A minibinder against a bacterial AMMECR1 domain-containing protein

We start with a minibinder of 64 residues, a sheet and a helix, sitting against a bacterial AMMECR1 domain-containing protein. Every structure and every change in binding here is a model's prediction, and none is an observation.

The starting design: MRELKPDEAEVAFINEDGEVEEEIIPLSELREAVERLEEEGKKFSVEMQDPKYGIFLLFGGNFR

The target: MTDDRELTLEEKKELLELARATVENAVKGLAEKKPQSKLAGLAFKRGAFVTLNRNGRLRGCIGNFVSEDSLLETVKDMAISAAQRDPRFPPVAPYELDDLEFEISVLSPLKETGDPLQIEVGKHGIFLVSPMGRGVLLPQVATEYGWDREEFLDQTCFKAGLPKGAWKEPQTRIFIFSAQVFGEKDLGE

Modelled complex:
Amino acid sequence: MTDDRELTLEEKKELLELARATVENAVKGLAEKKPQSKLAGLAFKRGAFVTLNRNGRLRGCIGNFVSEDSLLETVKDMAISAAQRDPRFPPVAPYELDDLEFEISVLSPLKETGDPLQIEVGKHGIFLVSPMGRGVLLPQVATEYGWDREEFLDQTCFKAGLPKGAWKEPQTRIFIFSAQVFGEKDLGE
Amino acid sequence: MRELKPDEAEVAFINEDGEVEEEIIPLSELREAVERLEEEGKKFSVEMQDPKYGIFLLFGGNFR
Repeated sequence: MTDDRELTLEEKKELLELARATVENAVKGLAEKKPQSKLAGLAFKRGAFVTLNRNGRLRGCIGNFVSEDSLLETVKDMAISAAQRDPRFPPVAPYELDDLEFEISVLSPLKETGDPLQIEVGKHGIFLVSPMGRGVLLPQVATEYGWDREEFLDQTCFKAGLPKGAWKEPQTRIFIFSAQVFGEKDLGE
Repeated sequence: MRELKPDEAEVAFINEDGEVEEEIIPLSELREAVERLEEEGKKFSVEMQDPKYGIFLLFGGNFR
């Protein structure tokens, strides 16, 4: 069993329920509860994003790519942050709670690749690091803009503040990752 | 991109030529910048530093 396996339906539902309960408790001023679960996939250390939409518009979105906490704890912390600490928005107010839609993205661990041919457009995001800068692009960006692998790499260089082709330089490190994205709308919540 | 200061964010978007552009701005300017990008229908991302977690990535537009 590898820590990059796909989450089960039960694991996804438990994460969505945790994220919502966490935000509702925080917004209502109720005590935060330490999350616990027996589901194995929620114990792995994973980066995650929690996205809040309200009436079809972005209301908050906070996440990280790497976490030293379990996925369960990461989702709890990112849910609070998306609702209360996204600097683009005021904190979520109690009257908004019934209008919120929750979505969670669970990231695979970053995997360094020495062979750009391992990058699959439509599946992988790219995280690119050099002494002169770093940057990341998600998988769906390449698909939406119709980029092939080489263009995806070049655009990730631009994201990192690097020139075209910088991914070919020996000092440049390339990492790939994937994401599992699921929301309350998708899972019949 | 250089290391962000605690009061800074990186905003990146895909311009009309289909290429990524990025800029570091003060956090105090972030809401206005995001509102402008959303009104223009642009896909964008935001990175910023958090004392507890290090670097956050904030997604907006349709970078999903």

The binder's first two strands meet the target around Y145, W147, Q155 and K159. Its helix rests on the target's P87 and R88, and its fourth strand runs beside target I62 and G63. Each candidate is built on the running best, initially this design.

1. We begin with K43N. Binder K43, in a loop, lies against target E144 and Y145 and forms a salt bridge with E144. By the model, this candidate is far less likely to bind, and we drop it. No reliable pose emerges, probably because asparagine has neither lysine's charge nor its reach.

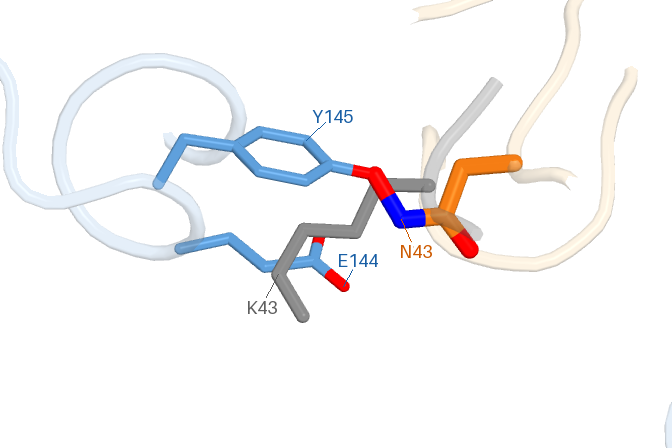
K43N beside target E144 and Y145, with the old side chain gray, the new one orange and target residues blue. Only one of the repeated predictions is pictured each time, with dashes for its possible hydrogen bonds; only those that persist from model to model count as bonds in the text.

2. Next is E10I+L30I+Y53L. Strand residue E10 pairs with target K159, helix residue L30 touches target P87, and Y53, on the fourth strand, meets target M78 and hydrogen-bonds to D77. The model finds binding less likely, so the starting design stays. The pose is uncertain. Losing the salt bridge or the hydrogen bond could matter, but we cannot single out one mutation.

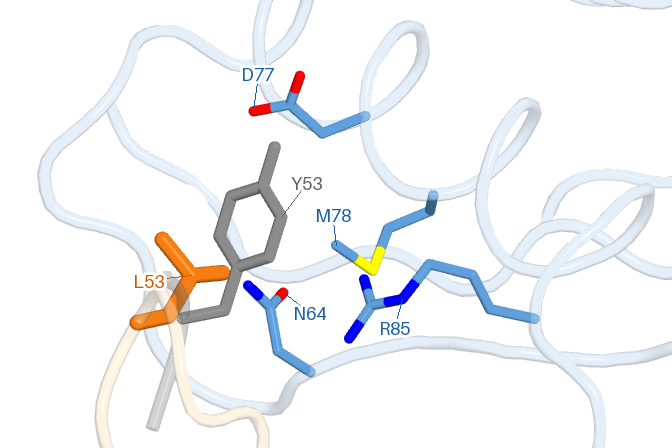
Y53L with target N64, D77, M78 and R85.

3. In E19D+R31L+N62G, second-strand E19 starts against target F158, helix residue R31 against target R88 and hydrogen-bonded to the P87 backbone, and loop residue N62 just brushing target E144. Predicted binding is about as likely as before, and nothing carries forward. D19 hydrogen-bonds to target Q155 but approaches the like-charged E151, binder G18 loses its bond to Q155, and L31 only grazes P87. Gains and losses may cancel.

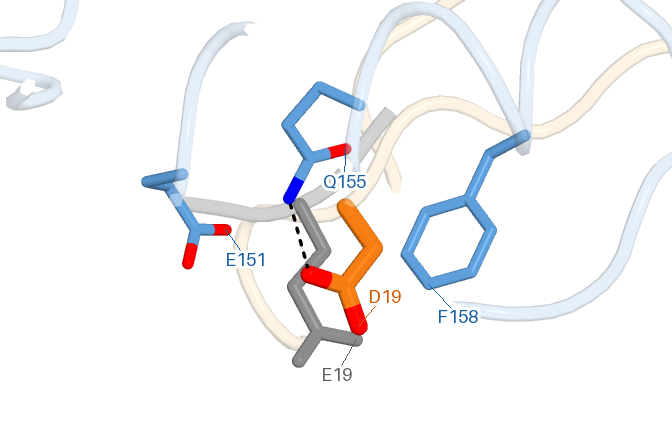
E19D with target E151, Q155 and F158.

4. Now consider E38Q+K52L+L57Q. Helix residue E38 has no lasting contact, and loop residue K52 grazes target D77. L57, on the fourth strand, nestles against target F49 and V136 and pairs its backbone with G63. Binding becomes far less likely in the model, and we set the candidate aside. It cannot be placed with confidence. A polar glutamine on a hydrophobic patch is a plausible cause, though it is not tested alone.

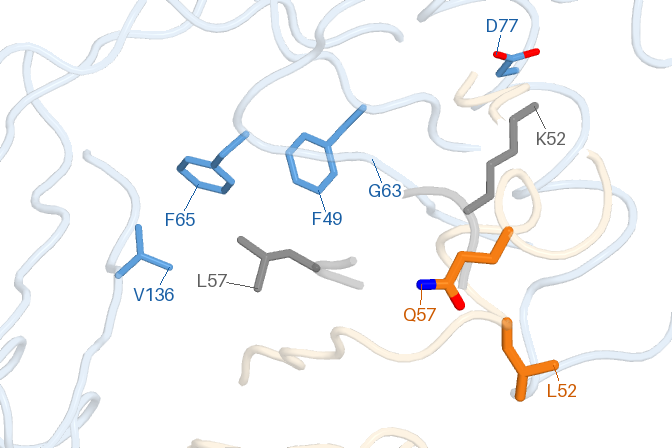
L57Q and K52L, laid onto the earlier pose, with target F49, G63, F65, D77 and V136.

5. A12E changes a first-strand alanine that sits against target K159. The result is far less likely to bind, by the model, so alanine stays. We might expect a salt bridge, but no dependable pose appears. Perhaps there is too little room for glutamate.

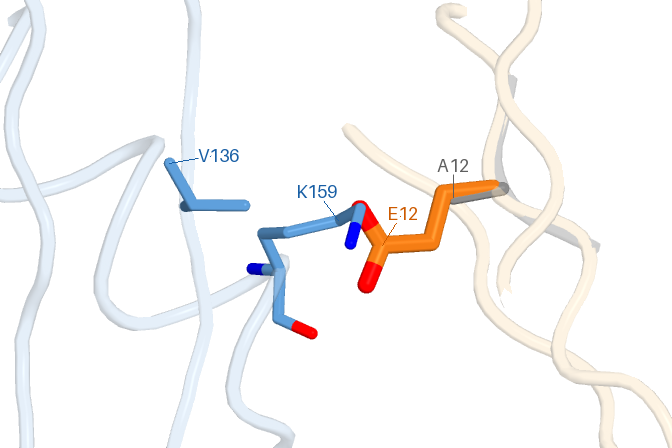
A12E, laid onto the earlier pose, with target V136 and K159.

6. F63E replaces a ring in the binder's tail that touches target V141. The model sees essentially unchanged odds of binding, and we keep F63. Glutamate finds no steady partner, while binder E22 gains contact with target K159. The ring seems to contribute little in this pose.

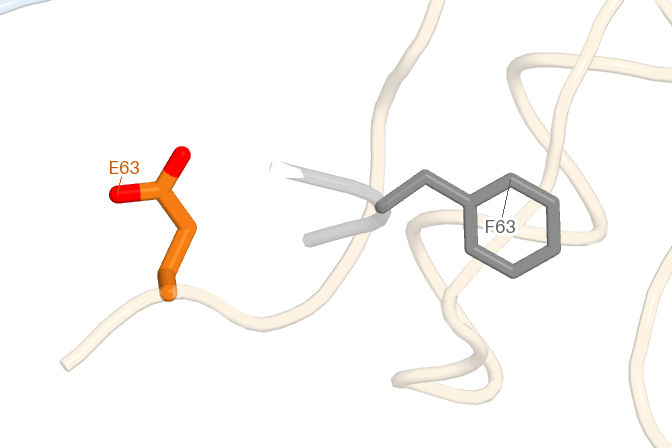
F63E, with the old binder laid onto the new pose and no target residue near enough to draw.

7. With I14F we return to the first strand, where isoleucine lies against target Y145 and W147. This candidate is predicted to be far less likely to bind, and is dropped. The model settles on no convincing pose. Although aromatic neighbours can welcome a ring, this site may only fit something smaller.

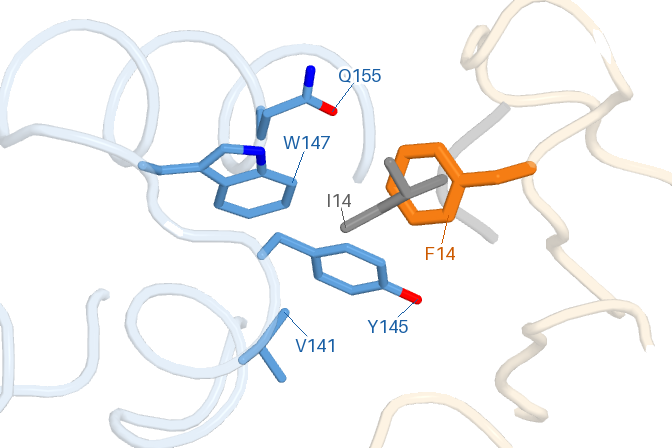
I14F with target V141, Y145, W147 and Q155.

8. E19S+F44Y+F56L alters E19, against target F158; loop residue F44, grazing target R88; and fourth-strand F56, against target I62. The modelled chance of binding hardly moves, and the running best stands. L56 reaches target I62 and M78, S19 loses contact, and Y44 still skims R88. Binder K52 gains a salt bridge to target D69 as binder E10 loses its own to K159, possibly an even trade.

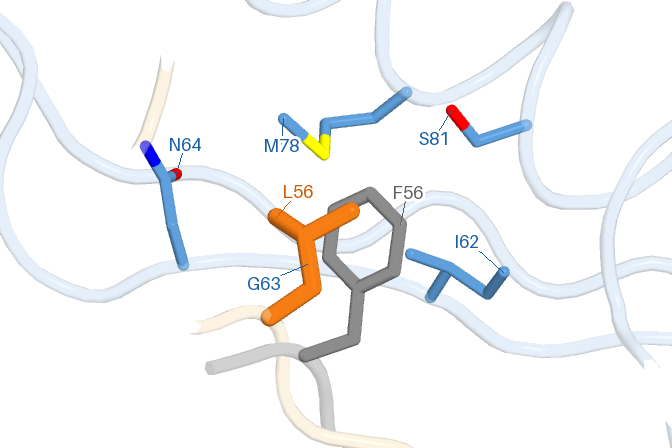
F56L with target I62, G63, N64, M78 and S81.

9. F59P comes just after the fourth strand, where phenylalanine touches target F49, C61 and L138 and its backbone hydrogen-bonds to R88. By the model, the candidate is more likely to bind, and it becomes the running best. Proline keeps F49, C61 and the hydrogen bond. The contacts do not explain the gain, but its rigid ring may steady the loop.

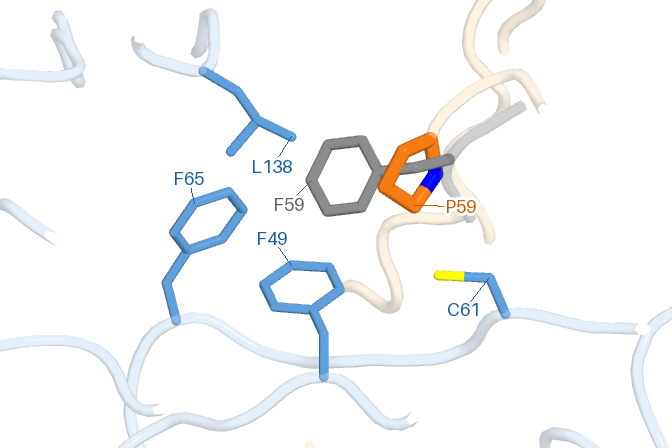
F59P with target F49, C61, F65 and L138.

10. Next door, L58F changes a strand leucine that now rests on target I62. The model rates binding as more likely, so F58 joins P59. The ring lies against target F49 and F65, and its backbone pairs with G63. Aromatic packing and strand pairing probably both help.

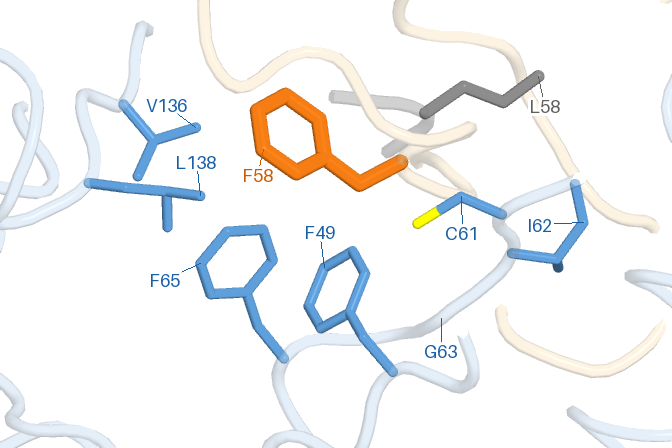
L58F with target F49, I62, G63 and F65 and their neighbours.

11. In M1Y+F56Y+F58S, terminal M1 starts with backbone bonds to target R134 and A160, F56 skims target G63, F65 and R134, and F58 has the contacts just described. Binding is about equally likely, by the model, and we keep the running best. Y1 retains the backbone bonds, Y56 meets target I62, and S58 hydrogen-bonds to target R88. These new contacts may offset losing the ring and binder K52's salt bridges.

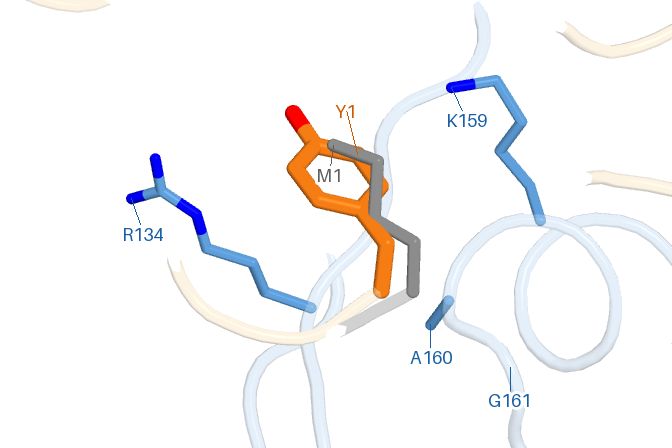
M1Y with target R134, K159, A160 and G161.

12. L4I+I55K+F58W changes loop residue L4, free of the target; fourth-strand I55, against target R134; and F58, against target F49 and F65. The model makes this candidate far less likely to bind, and we discard it. Neither I4 nor K55 holds a contact, and W58 merely brushes target L138. Lysine may be repelled by R134, or tryptophan may be too bulky.

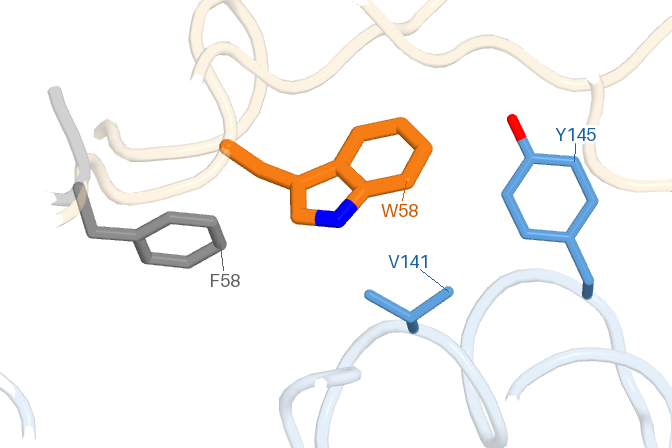
F58W, with the old binder laid onto the new pose, near target V141 and Y145.

13. Take E3D+A12M+V34E. Loop residue E3 has no steady partner, A12 touches target K159, and helix residue V34 touches target R88. Predicted binding is far less likely, so none is kept. Yet D3 grazes target R134, M12 still meets K159, and E34 forms a salt bridge with R88. Binder M1, E10 and L30 lose earlier contacts, suggesting a shifted fit. Crowding at position 12 would agree with A12E, but remains an inference.

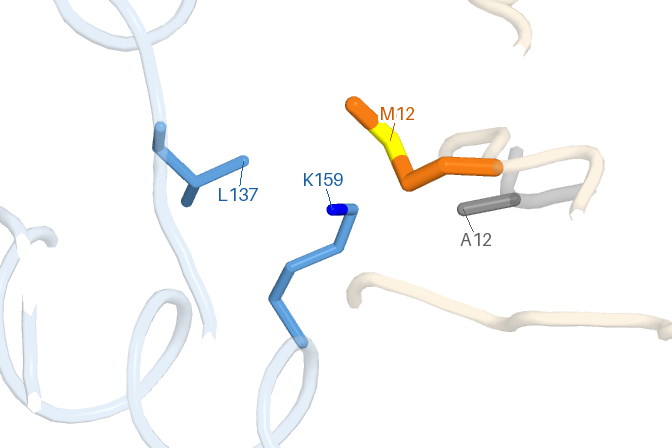
A12M with target L137 and K159.

14. E22V+F56I+F58L involves second-strand E22, which grazes target F158, K159 and G161; the lightly engaged F56; and F58, against target F49 and F65. This combination is more likely to bind, by the model, and all three mutations carry forward. V22 rests on K159 and I56 on target I62, while L58 spans target I62, D86, P87 and R88. Binder F63 moves onto target F49 and S105. Since leucine earlier lost to phenylalanine, its value may depend on its neighbours, or the other mutations may supply the gain.

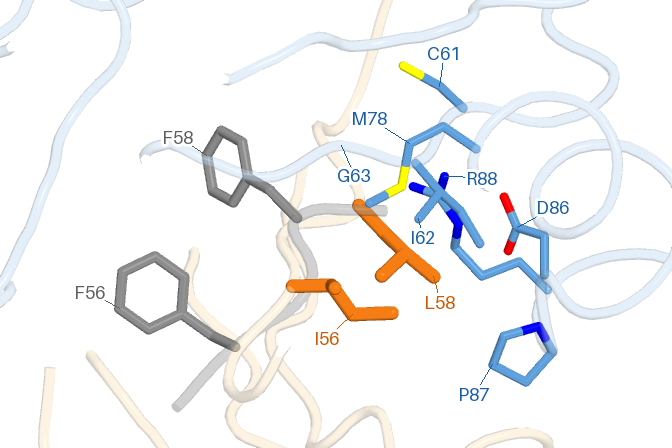
F58L and F56I with target C61, I62, G63, M78, D86, P87 and R88.

15. V20S changes a second-strand valine that touches target Q155, F158 and K159, with a backbone bond to Q155. The model judges it less likely to bind, so valine stays. Serine keeps that bond and adds another to Q155, while binder K43 and F44 lose packing. The extra bond apparently does not repay the lost hydrophobic surface.

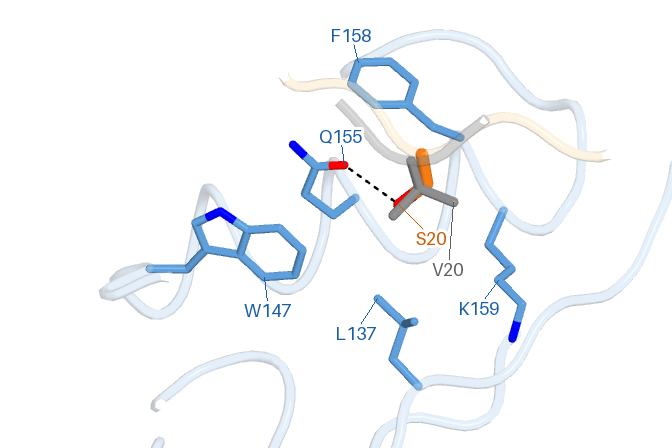
V20S with target L137, W147, Q155, F158 and K159.

The overall best is candidate 14, which differs from the start by E22V+F56I+F59P. By the model, it is far more likely to bind than the start, and its interface is confidently predicted.

Its sequence: MRELKPDEAEVAFINEDGEVEVEIIPLSELREAVERLEEEGKKFSVEMQDPKYGIILLPGGNFR

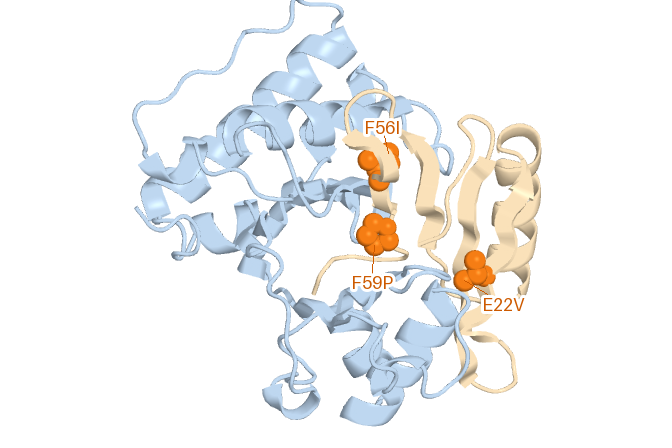
The final complex, target pale blue and binder pale orange, with the side chains of E22V, F56I and F59P as orange spheres.

So what does this target want? Around its Y145, W147 and K159, the predictions favor compact nonpolar side chains on the binder: alanine at 12, isoleucine at 14 and valine at 20. They also favor lysine at 43, facing target E144, and proline at 59, against target F49 and C61.

Along the target's I62 and G63, they favor a hydrophobic binder strand with I56, L57 and, depending on context, leucine or phenylalanine at 58. Support for I56 and L57, as for binder V22 and Y53, comes only from combined mutations.

The predictions argue against glutamate at 12, phenylalanine at 14, serine at 20 and asparagine at 43, and less certainly against methionine at 12, lysine at 55, glutamine at 57 and tryptophan at 58. They favor preserving a close fit over adding a hydrogen bond or salt bridge at its expense.